# Side-chain swaps in a nanobody against an IS21-like transposase

The target is the C-terminal domain-containing protein of an IS21-like insertion sequence transposase, from Corynebacterium.

Target sequence: MFGVRPAVRLPRNYYVTVDTNQYSVDPTFIDRLVTVRSTLDEIAVTGPHGEPAAVHPRHWGQHKVITDPAHTQTARAMRRDLATASERFQPDTAVDIADLSIYDHIA

Starting nanobody, numbered sequentially along the chain: EVQLVESGGGLVQAGGSLRLSCAASGSITSIYTEGWYRQAPGKQRVVVASISDDGSTNYSNSVKGRFTISRDNAKNTVYLQMNSLKPEDTAVYYCWLFVWFSRLYWGQGTQVTVSS

Predicted starting complex, target first:
Amino acid sequence: MFGVRPAVRLPRNYYVTVDTNQYSVDPTFIDRLVTVRSTLDEIAVTGPHGEPAAVHPRHWGQHKVITDPAHTQTARAMRRDLATASERFQPDTAVDIADLSIYDHIA
Amino acid sequence: EVQLVESGGGLVQAGGSLRLSCAASGSITSIYTEGWYRQAPGKQRVVVASISDDGSTNYSNSVKGRFTISRDNAKNTVYLQMNSLKPEDTAVYYCWLFVWFSRLYWGQGTQVTVSS
């Protein structure tokens, strides 16, 4: 494995940063320690007990935001569980994430 | 390409032991982690134990000290030795294999039932 970083607490926005690029992580890990593992081709994230938390193709550009739509859907479900009123705070459409490049890692 | 075959589940009395096996078929190049989840009826799937590519292990607090994960690299098999079993350990146990190139595999599950 090329790089294993020290564990970091996943922030509330549920992204980790590698080389100026941001990669989404399963939001059930918010406020828990995650470990970012990187190779030439991938960014992989594991939870505090080694469980899979995310995997993405590695992007070598700068300032990109790479989002797995499943993470967005999970975050929306978690917010619905915490709130009793019907409230929407962000676009919930799949079009803000290209589903061609991210979905293949969850099969 | 990779298939996981779980075995070793069954019915056991509290205080007893079981050993689960998860044999991987196919070519496995590089691993991030592998391990075991469990899911009790009506509950979410939770992690039990994992082992990393460097051999380091991790356990959930509920099983630490009672369960041991190990890997036989020659057989591509991961084991979960479960000792001092409690009724609360009753669940379907699934192994996972988290591999490079966005590959996450898991088995169909094996039932573990611990009676008092």

All structures and binding effects here are computed estimates, untested by experiment.

## Trial 1: Tyr32 to Glu

Does swapping the binder's Tyr32 to Glu retain, exceed or fall short of the starting design's binding?

Prediction: It falls far short.

In the starting design, our first baseline, this CDR1 tyrosine packs against the target's Arg37 and Ala44 and hydrogen-bonds to its Glu42. With glutamate, no reliable binding pose emerges. Losing the ring while placing a negative charge near Glu42 may be responsible. Tyr32 stays.

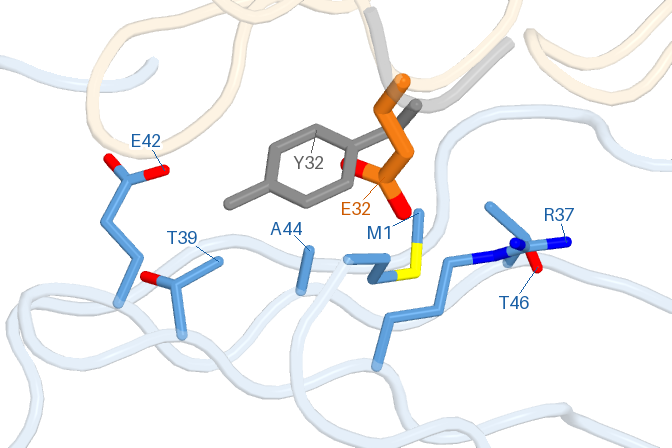
Tyr32 to Glu, overlaid on the baseline pose near Arg37, Glu42 and Ala44, with the old side chain gray, the new one orange and target residues blue. Here and below, any dashes link polar atoms that lie close in one sampled model; the description keeps to bonds found in a majority of the models.

## Trial 2: Tyr32 to Ile

Does the Tyr32 to Ile variant bind the target more tightly than the baseline?

Prediction: Yes, it binds more tightly.

Isoleucine keeps the packing against the target's Arg37 but gives up Ala44 and the hydrogen bond to Glu42. Meanwhile, the binder's Trp100 gains contact with the target's Arg37, Ser38 and Glu42. A smaller, nonpolar neighbor seems to let that tryptophan settle in. Ile32 joins the baseline.

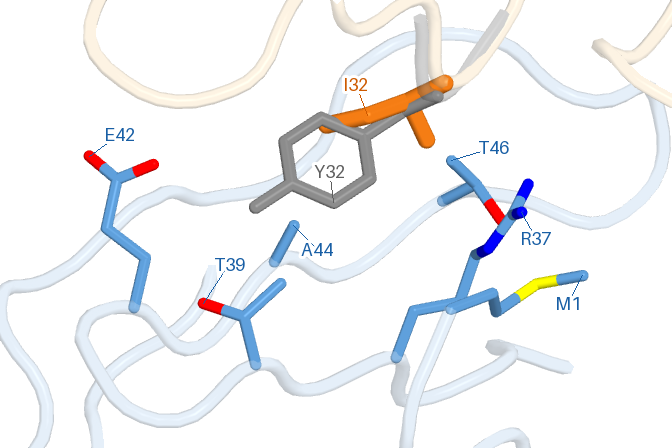
Tyr32 to Ile beside the target's Arg37, Glu42 and Ala44.

## Trial 3: Thr33 to Asn and Phe101 to Arg

What's the verdict on Thr33 to Asn, in CDR1, with Phe101 to Arg, in CDR3?

Prediction: Unfavorable, with weaker binding.

Asparagine keeps threonine's hydrogen bond to the backbone of the target's Gly50, but both it and the binder's Trp96 stop packing there. Arginine keeps the backbone hydrogen bond to the target's Glu42, loses phenylalanine's packing on Asp41 and Glu42, and forms no salt bridge with either. The blame cannot be divided, and both swaps are dropped.

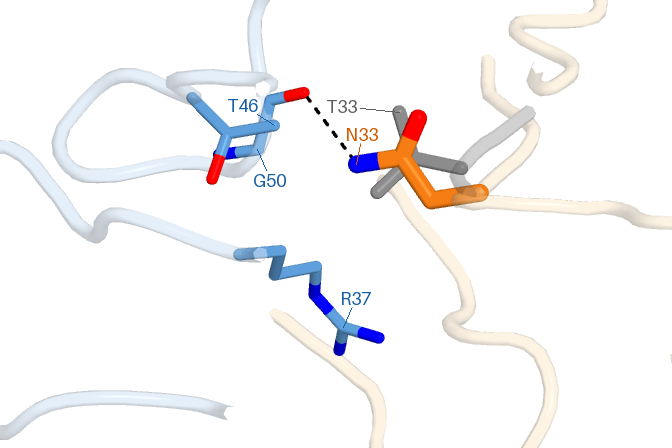
Thr33 to Asn with the target's Arg37, Thr46 and Gly50.

## Trial 4: Phe98 to Tyr

How does binding with Phe98 to Tyr compare with the baseline's?

Prediction: It falls short.

This CDR3 phenylalanine lies against the target's Ala44, Thr46, Pro52 and Val55. Tyrosine adds hydrogen bonds to the backbone of Val45 and Ala54 but loses Ala44, and the binder's Trp96 comes off the target's Gly50. Accommodating the hydroxyl probably disturbs a snug, largely nonpolar fit. Phe98 stays.

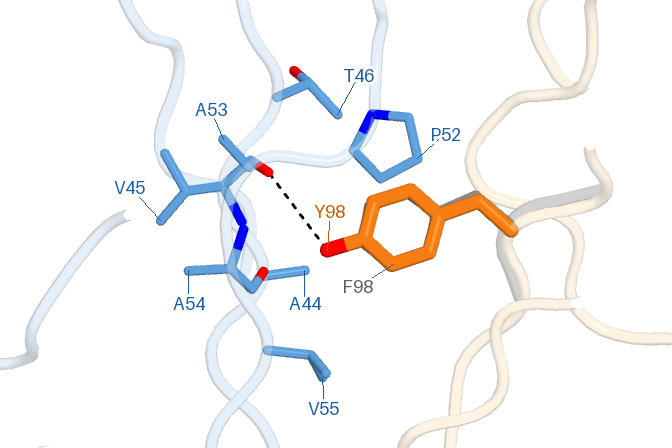
Phe98 to Tyr among the target's Ala44, Val45, Thr46, Pro52, Ala54 and Val55.

## Trial 5: Thr33 to Pro and Asp53 to Glu

Do Thr33 to Pro and Asp53 to Glu together tighten binding?

Prediction: No, binding is much weaker.

The model cannot place this variant with confidence. Proline has no hydrogen-bond donor, so it could not replace threonine's bond to the target's Gly50, and it may distort CDR1. The binder's Asp53, in CDR2, has no consistent target contact in the baseline, but its swap could contribute too. Neither is kept.

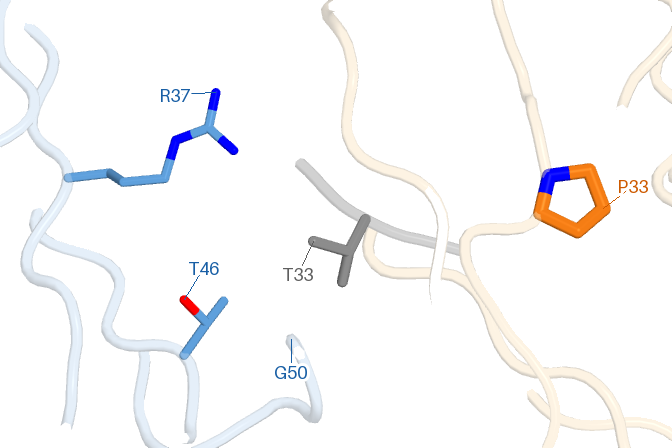
Thr33 to Pro, overlaid on the baseline pose near the target's Arg37, Thr46 and Gly50.

## Trial 6: Phe101 to Gly

What's the verdict on the binder's Phe101 to Gly?

Prediction: Favorable, as binding improves.

The ring's packing on the target's Asp41 and Glu42 disappears, while the backbone hydrogen bond to Glu42 survives. The contacts alone don't explain the gain. Glycine may let CDR3 bend more comfortably, a freedom that neither phenylalanine nor arginine offers. Gly101 is carried forward.

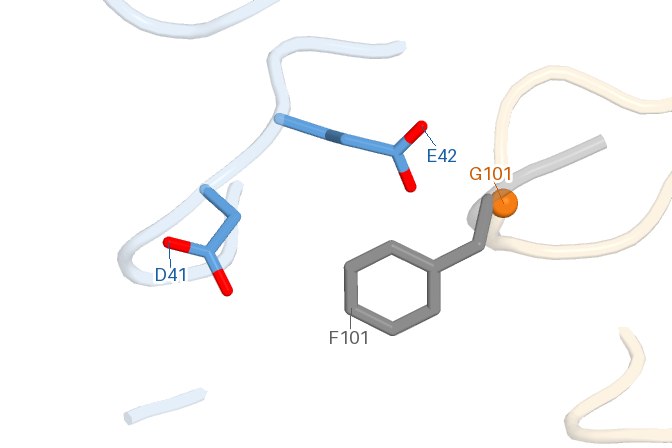
Phe101 to Gly next to the target's Asp41 and Glu42.

## Trial 7: Trp96 to Phe and Trp100 to Gln

With Trp96 to Phe and Trp100 to Gln in CDR3, does binding match, exceed or trail the baseline's?

Prediction: It trails far behind.

Trp96 covers the target's Gly50, Glu51 and Pro52, whereas phenylalanine reaches only Pro52. Trp100 spreads over the target's Phe2, Arg37, Ser38, Thr39, Glu42 and Ala44, whereas glutamine keeps only Glu42.

The pose shifts. The binder's Ile32 picks up Ala44, but its Thr33 stops packing on Gly50 and its Ser102 loses a hydrogen bond to Glu42. The broad rings likely anchor the interface, though their separate contributions are unknown. Both tryptophans stay.

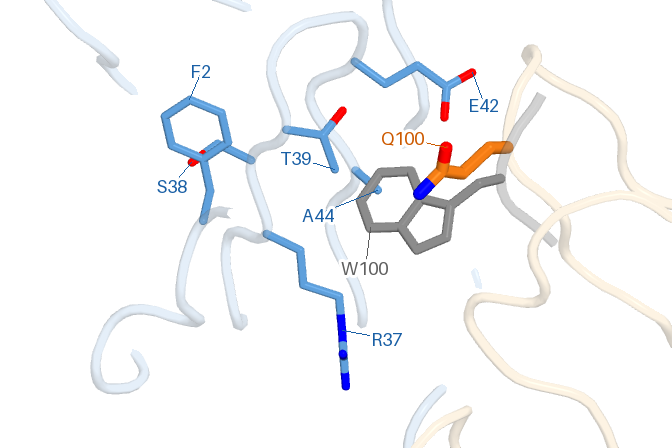
Trp100 to Gln with the target's Phe2, Arg37, Ser38, Thr39, Glu42 and Ala44.

## Trial 8: Asn58 to Tyr

Does the Asn58 to Tyr variant bind more tightly than the baseline?

Prediction: No, binding is essentially unchanged.

This CDR2 asparagine packs on the target's His49 and hydrogen-bonds to both His49 and the Pro48 backbone. Tyrosine keeps only the packing. Ring contact with the histidine may compensate for the lost bonds. The baseline keeps Asn58.

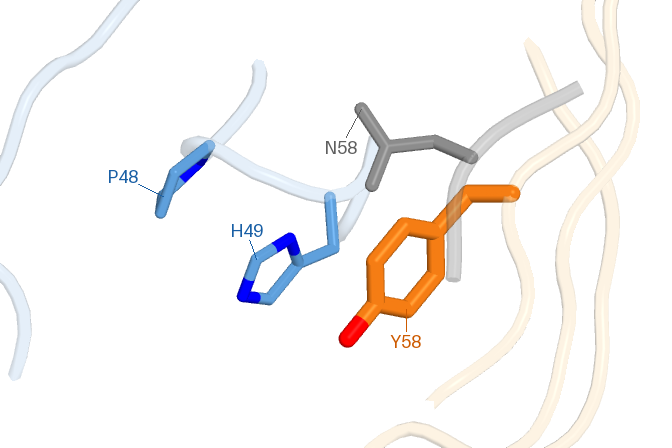
Asn58 to Tyr beside the target's Pro48 and His49.

## Trial 9: Asn58 to Tyr and Arg103 to Gly

What's the verdict on Asn58 to Tyr when paired with Arg103 to Gly?

Prediction: Favorable, with stronger binding.

Tyr58 again packs on the target's His49 without the hydrogen bonds. Since that swap alone looks neutral, the gain points to Gly103, by itself or in combination. Neither arginine nor glycine at this CDR3 position makes steady target contact, so the effect may come through loop shape. Both swaps enter the baseline.

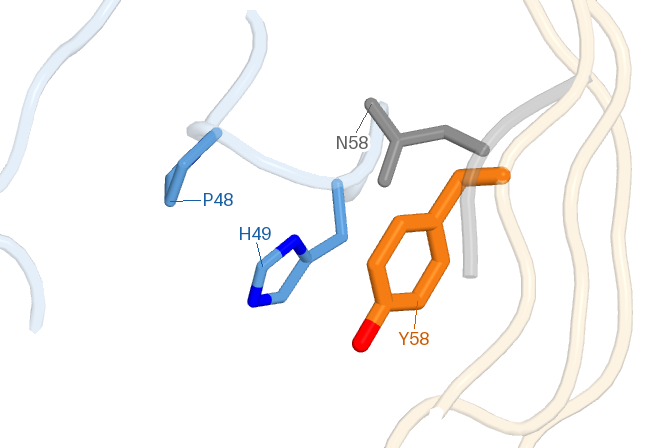
Asn58 to Tyr with the target's Pro48 and His49.

## Trial 10: Thr33 to Ser and Leu104 to Val

Does the binder with Thr33 to Ser and Leu104 to Val retain, exceed or fall short of baseline binding?

Prediction: It exceeds it.

Serine preserves threonine's hydrogen bond and packing with the target's Gly50. In CDR3, valine rests on the target's Pro52, as leucine does. Smaller side chains may do the same jobs with less crowding, but the contacts reveal no cause, and neither swap can claim the credit. Both are kept.

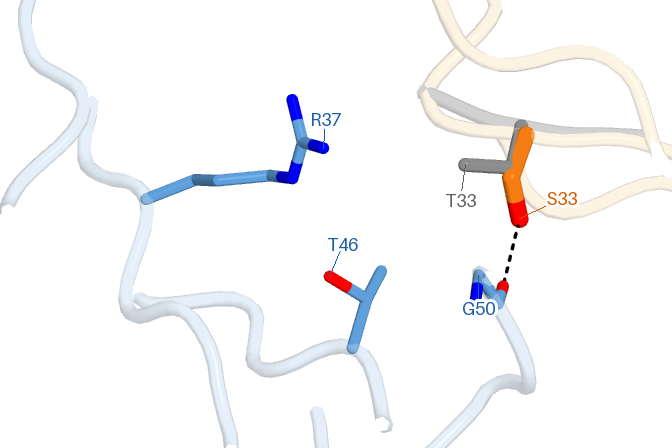
Thr33 to Ser near the target's Arg37, Thr46 and Gly50.

## Trial 11: Ser33 to Asn and Glu34 to Thr

Do the CDR1 swaps Ser33 to Asn and Glu34 to Thr give a tighter binder?

Prediction: No, binding is weaker.

Asparagine packs on the target's Gly50 but loses serine's hydrogen bond, and the binder's Trp96 loses contact with the target's Glu51. Position 34 has no steady target contact either way. As in trial 3, asparagine may fit poorly here, though both trials include a second swap. The baseline stands.

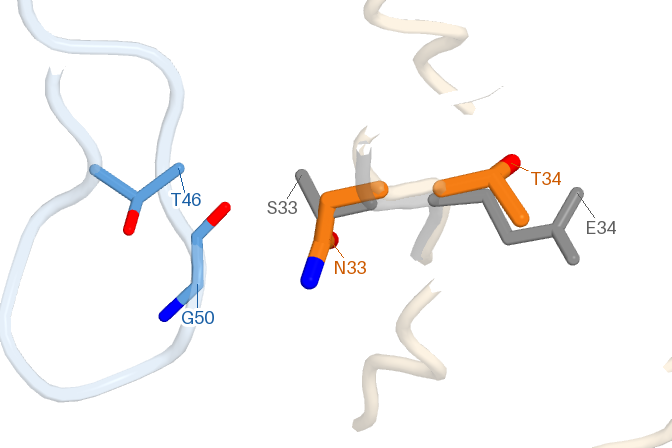
Ser33 to Asn and Glu34 to Thr near the target's Thr46 and Gly50.

## Trial 12: Phe98 to Tyr

What's the verdict on Phe98 to Tyr in the current baseline?

Prediction: Unfavorable, with much weaker binding.

Tyrosine again hydrogen-bonds to the backbone of the target's Val45 and Ala54, but now loses Val55 as well as Ala44, packing only on Thr46 and Pro52. Added hydrogen bonds apparently cannot repay the lost nonpolar contact and the cost of burying a hydroxyl. Phe98 remains.

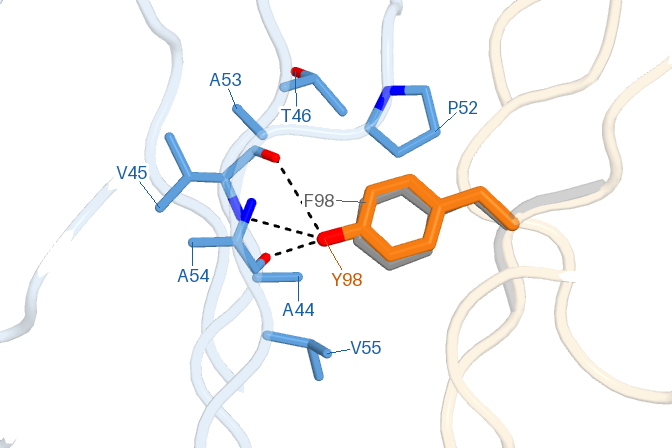
Phe98 to Tyr with the target's Ala44, Val45, Thr46, Pro52, Ala54 and Val55.

## Trial 13: Ser52 to Glu and Val99 to Met

Where do Ser52 to Glu and Val99 to Met leave binding, relative to the baseline?

Prediction: At about the same level.

The binder's Ser52, in CDR2, only grazes the target's Gly50. Glutamate packs there and forms a salt bridge with the target's Arg37, while the binder's Ser33 loses its Gly50 packing. Position 99, in CDR3, has no lasting target contact with either side chain. Gains and losses may cancel, and neither swap is adopted.

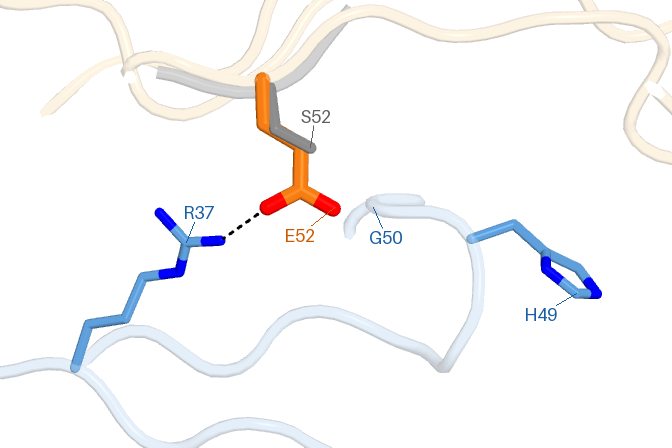
Ser52 to Glu with the target's Arg37, His49 and Gly50.

## Trial 14: Ile28 to Val

Does Ile28 to Val strengthen the nanobody's binding?

Prediction: No, binding hardly changes.

Neither side chain at this CDR1 position engages the target steadily, so trimming a methyl group probably leaves the interface alone. Ile28 stays.

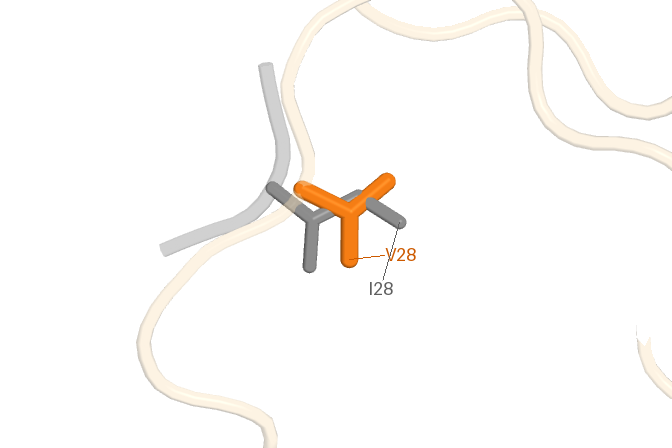
Ile28 to Val, with no target residue close enough to draw.

## Trial 15: Thr57 to Ile

What's the verdict on the binder's Thr57 to Ile?

Prediction: Neutral, with binding about the same.

This CDR2 position neighbors Tyr58, but neither threonine nor isoleucine makes consistent target contact. The added nonpolar surface seems to have nothing to pack against. Thr57 stays.

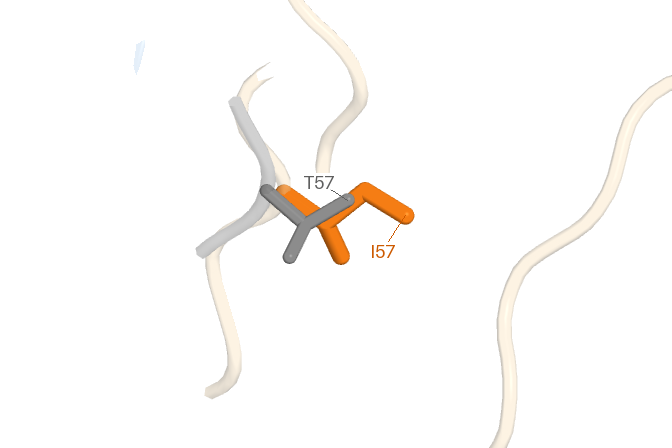
Thr57 to Ile, with no target residue near enough to show.

## Trial 16: Ser52 to Glu

On its own, does Ser52 to Glu retain, exceed or fall short of baseline binding?

Prediction: It retains it.

Glutamate again turns a glancing touch on the target's Gly50 into packing and forms a salt bridge with Arg37. Stripping water from the charges may cost as much as pairing them returns. The baseline keeps Ser52.

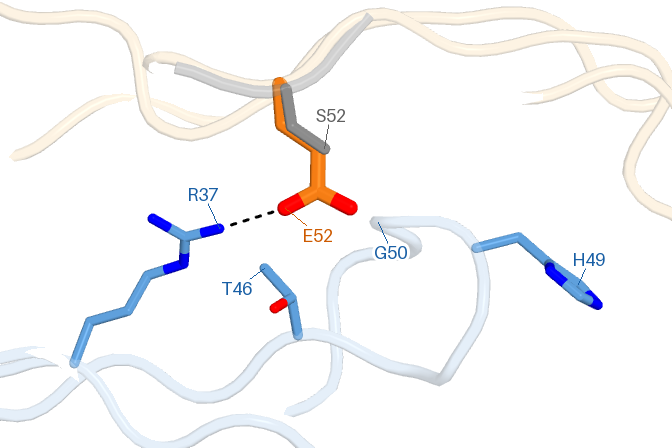
Ser52 to Glu near the target's Arg37, Thr46, His49 and Gly50.

## What this target wants from a binder

The best design comes from trial 10 and carries Ile32, Ser33, Tyr58, Gly101, Gly103 and Val104. It is predicted to bind far better than the start, with a confidently modeled interface.

Final sequence: EVQLVESGGGLVQAGGSLRLSCAASGSITSIISEGWYRQAPGKQRVVVASISDDGSTYYSNSVKGRFTISRDNAKNTVYLQMNSLKPEDTAVYYCWLFVWGSGVYWGQGTQVTVSS

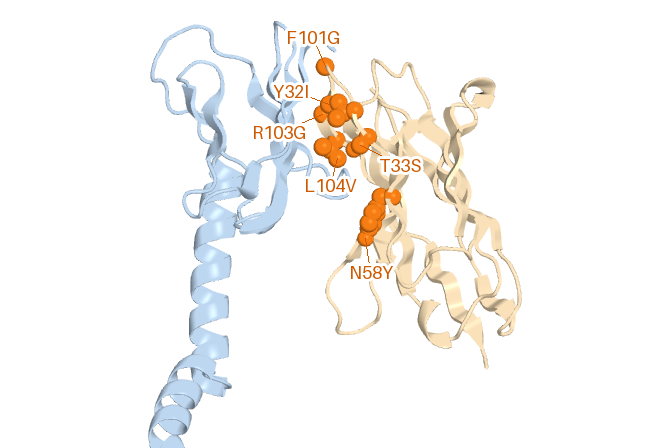
The final complex, with the target pale blue, the binder pale orange and the changed side chains as orange spheres.

The predictions favor an aromatic core in CDR3: Trp96 over the target's Gly50 to Pro52, Phe98 against Ala44, Thr46, Pro52 and Val55, and Trp100 across Arg37 to Thr39, Glu42 and Ala44.

Around that core, they favor compact residues: nonpolar Ile32 on the target's Arg37, Ser33 hydrogen-bonding to Gly50, and Val104 on Pro52. Glycine suits position 101, whose backbone bonds to the target's Glu42, and apparently 103. The binder's Tyr37, Val47, Ser50 and Tyr58 engage the target's His49 and Glu51, and its Asp53 pairs with Arg37 in the final model.

The predictions argue against glutamate at binder position 32, a hydroxyl on the ring at 98, and shrinking both tryptophans together. Asparagine or proline at 33 and arginine at 101 are suspect, though tried only alongside other swaps. Overall, they favor preserving close packing over adding hydrogen bonds or salt bridges.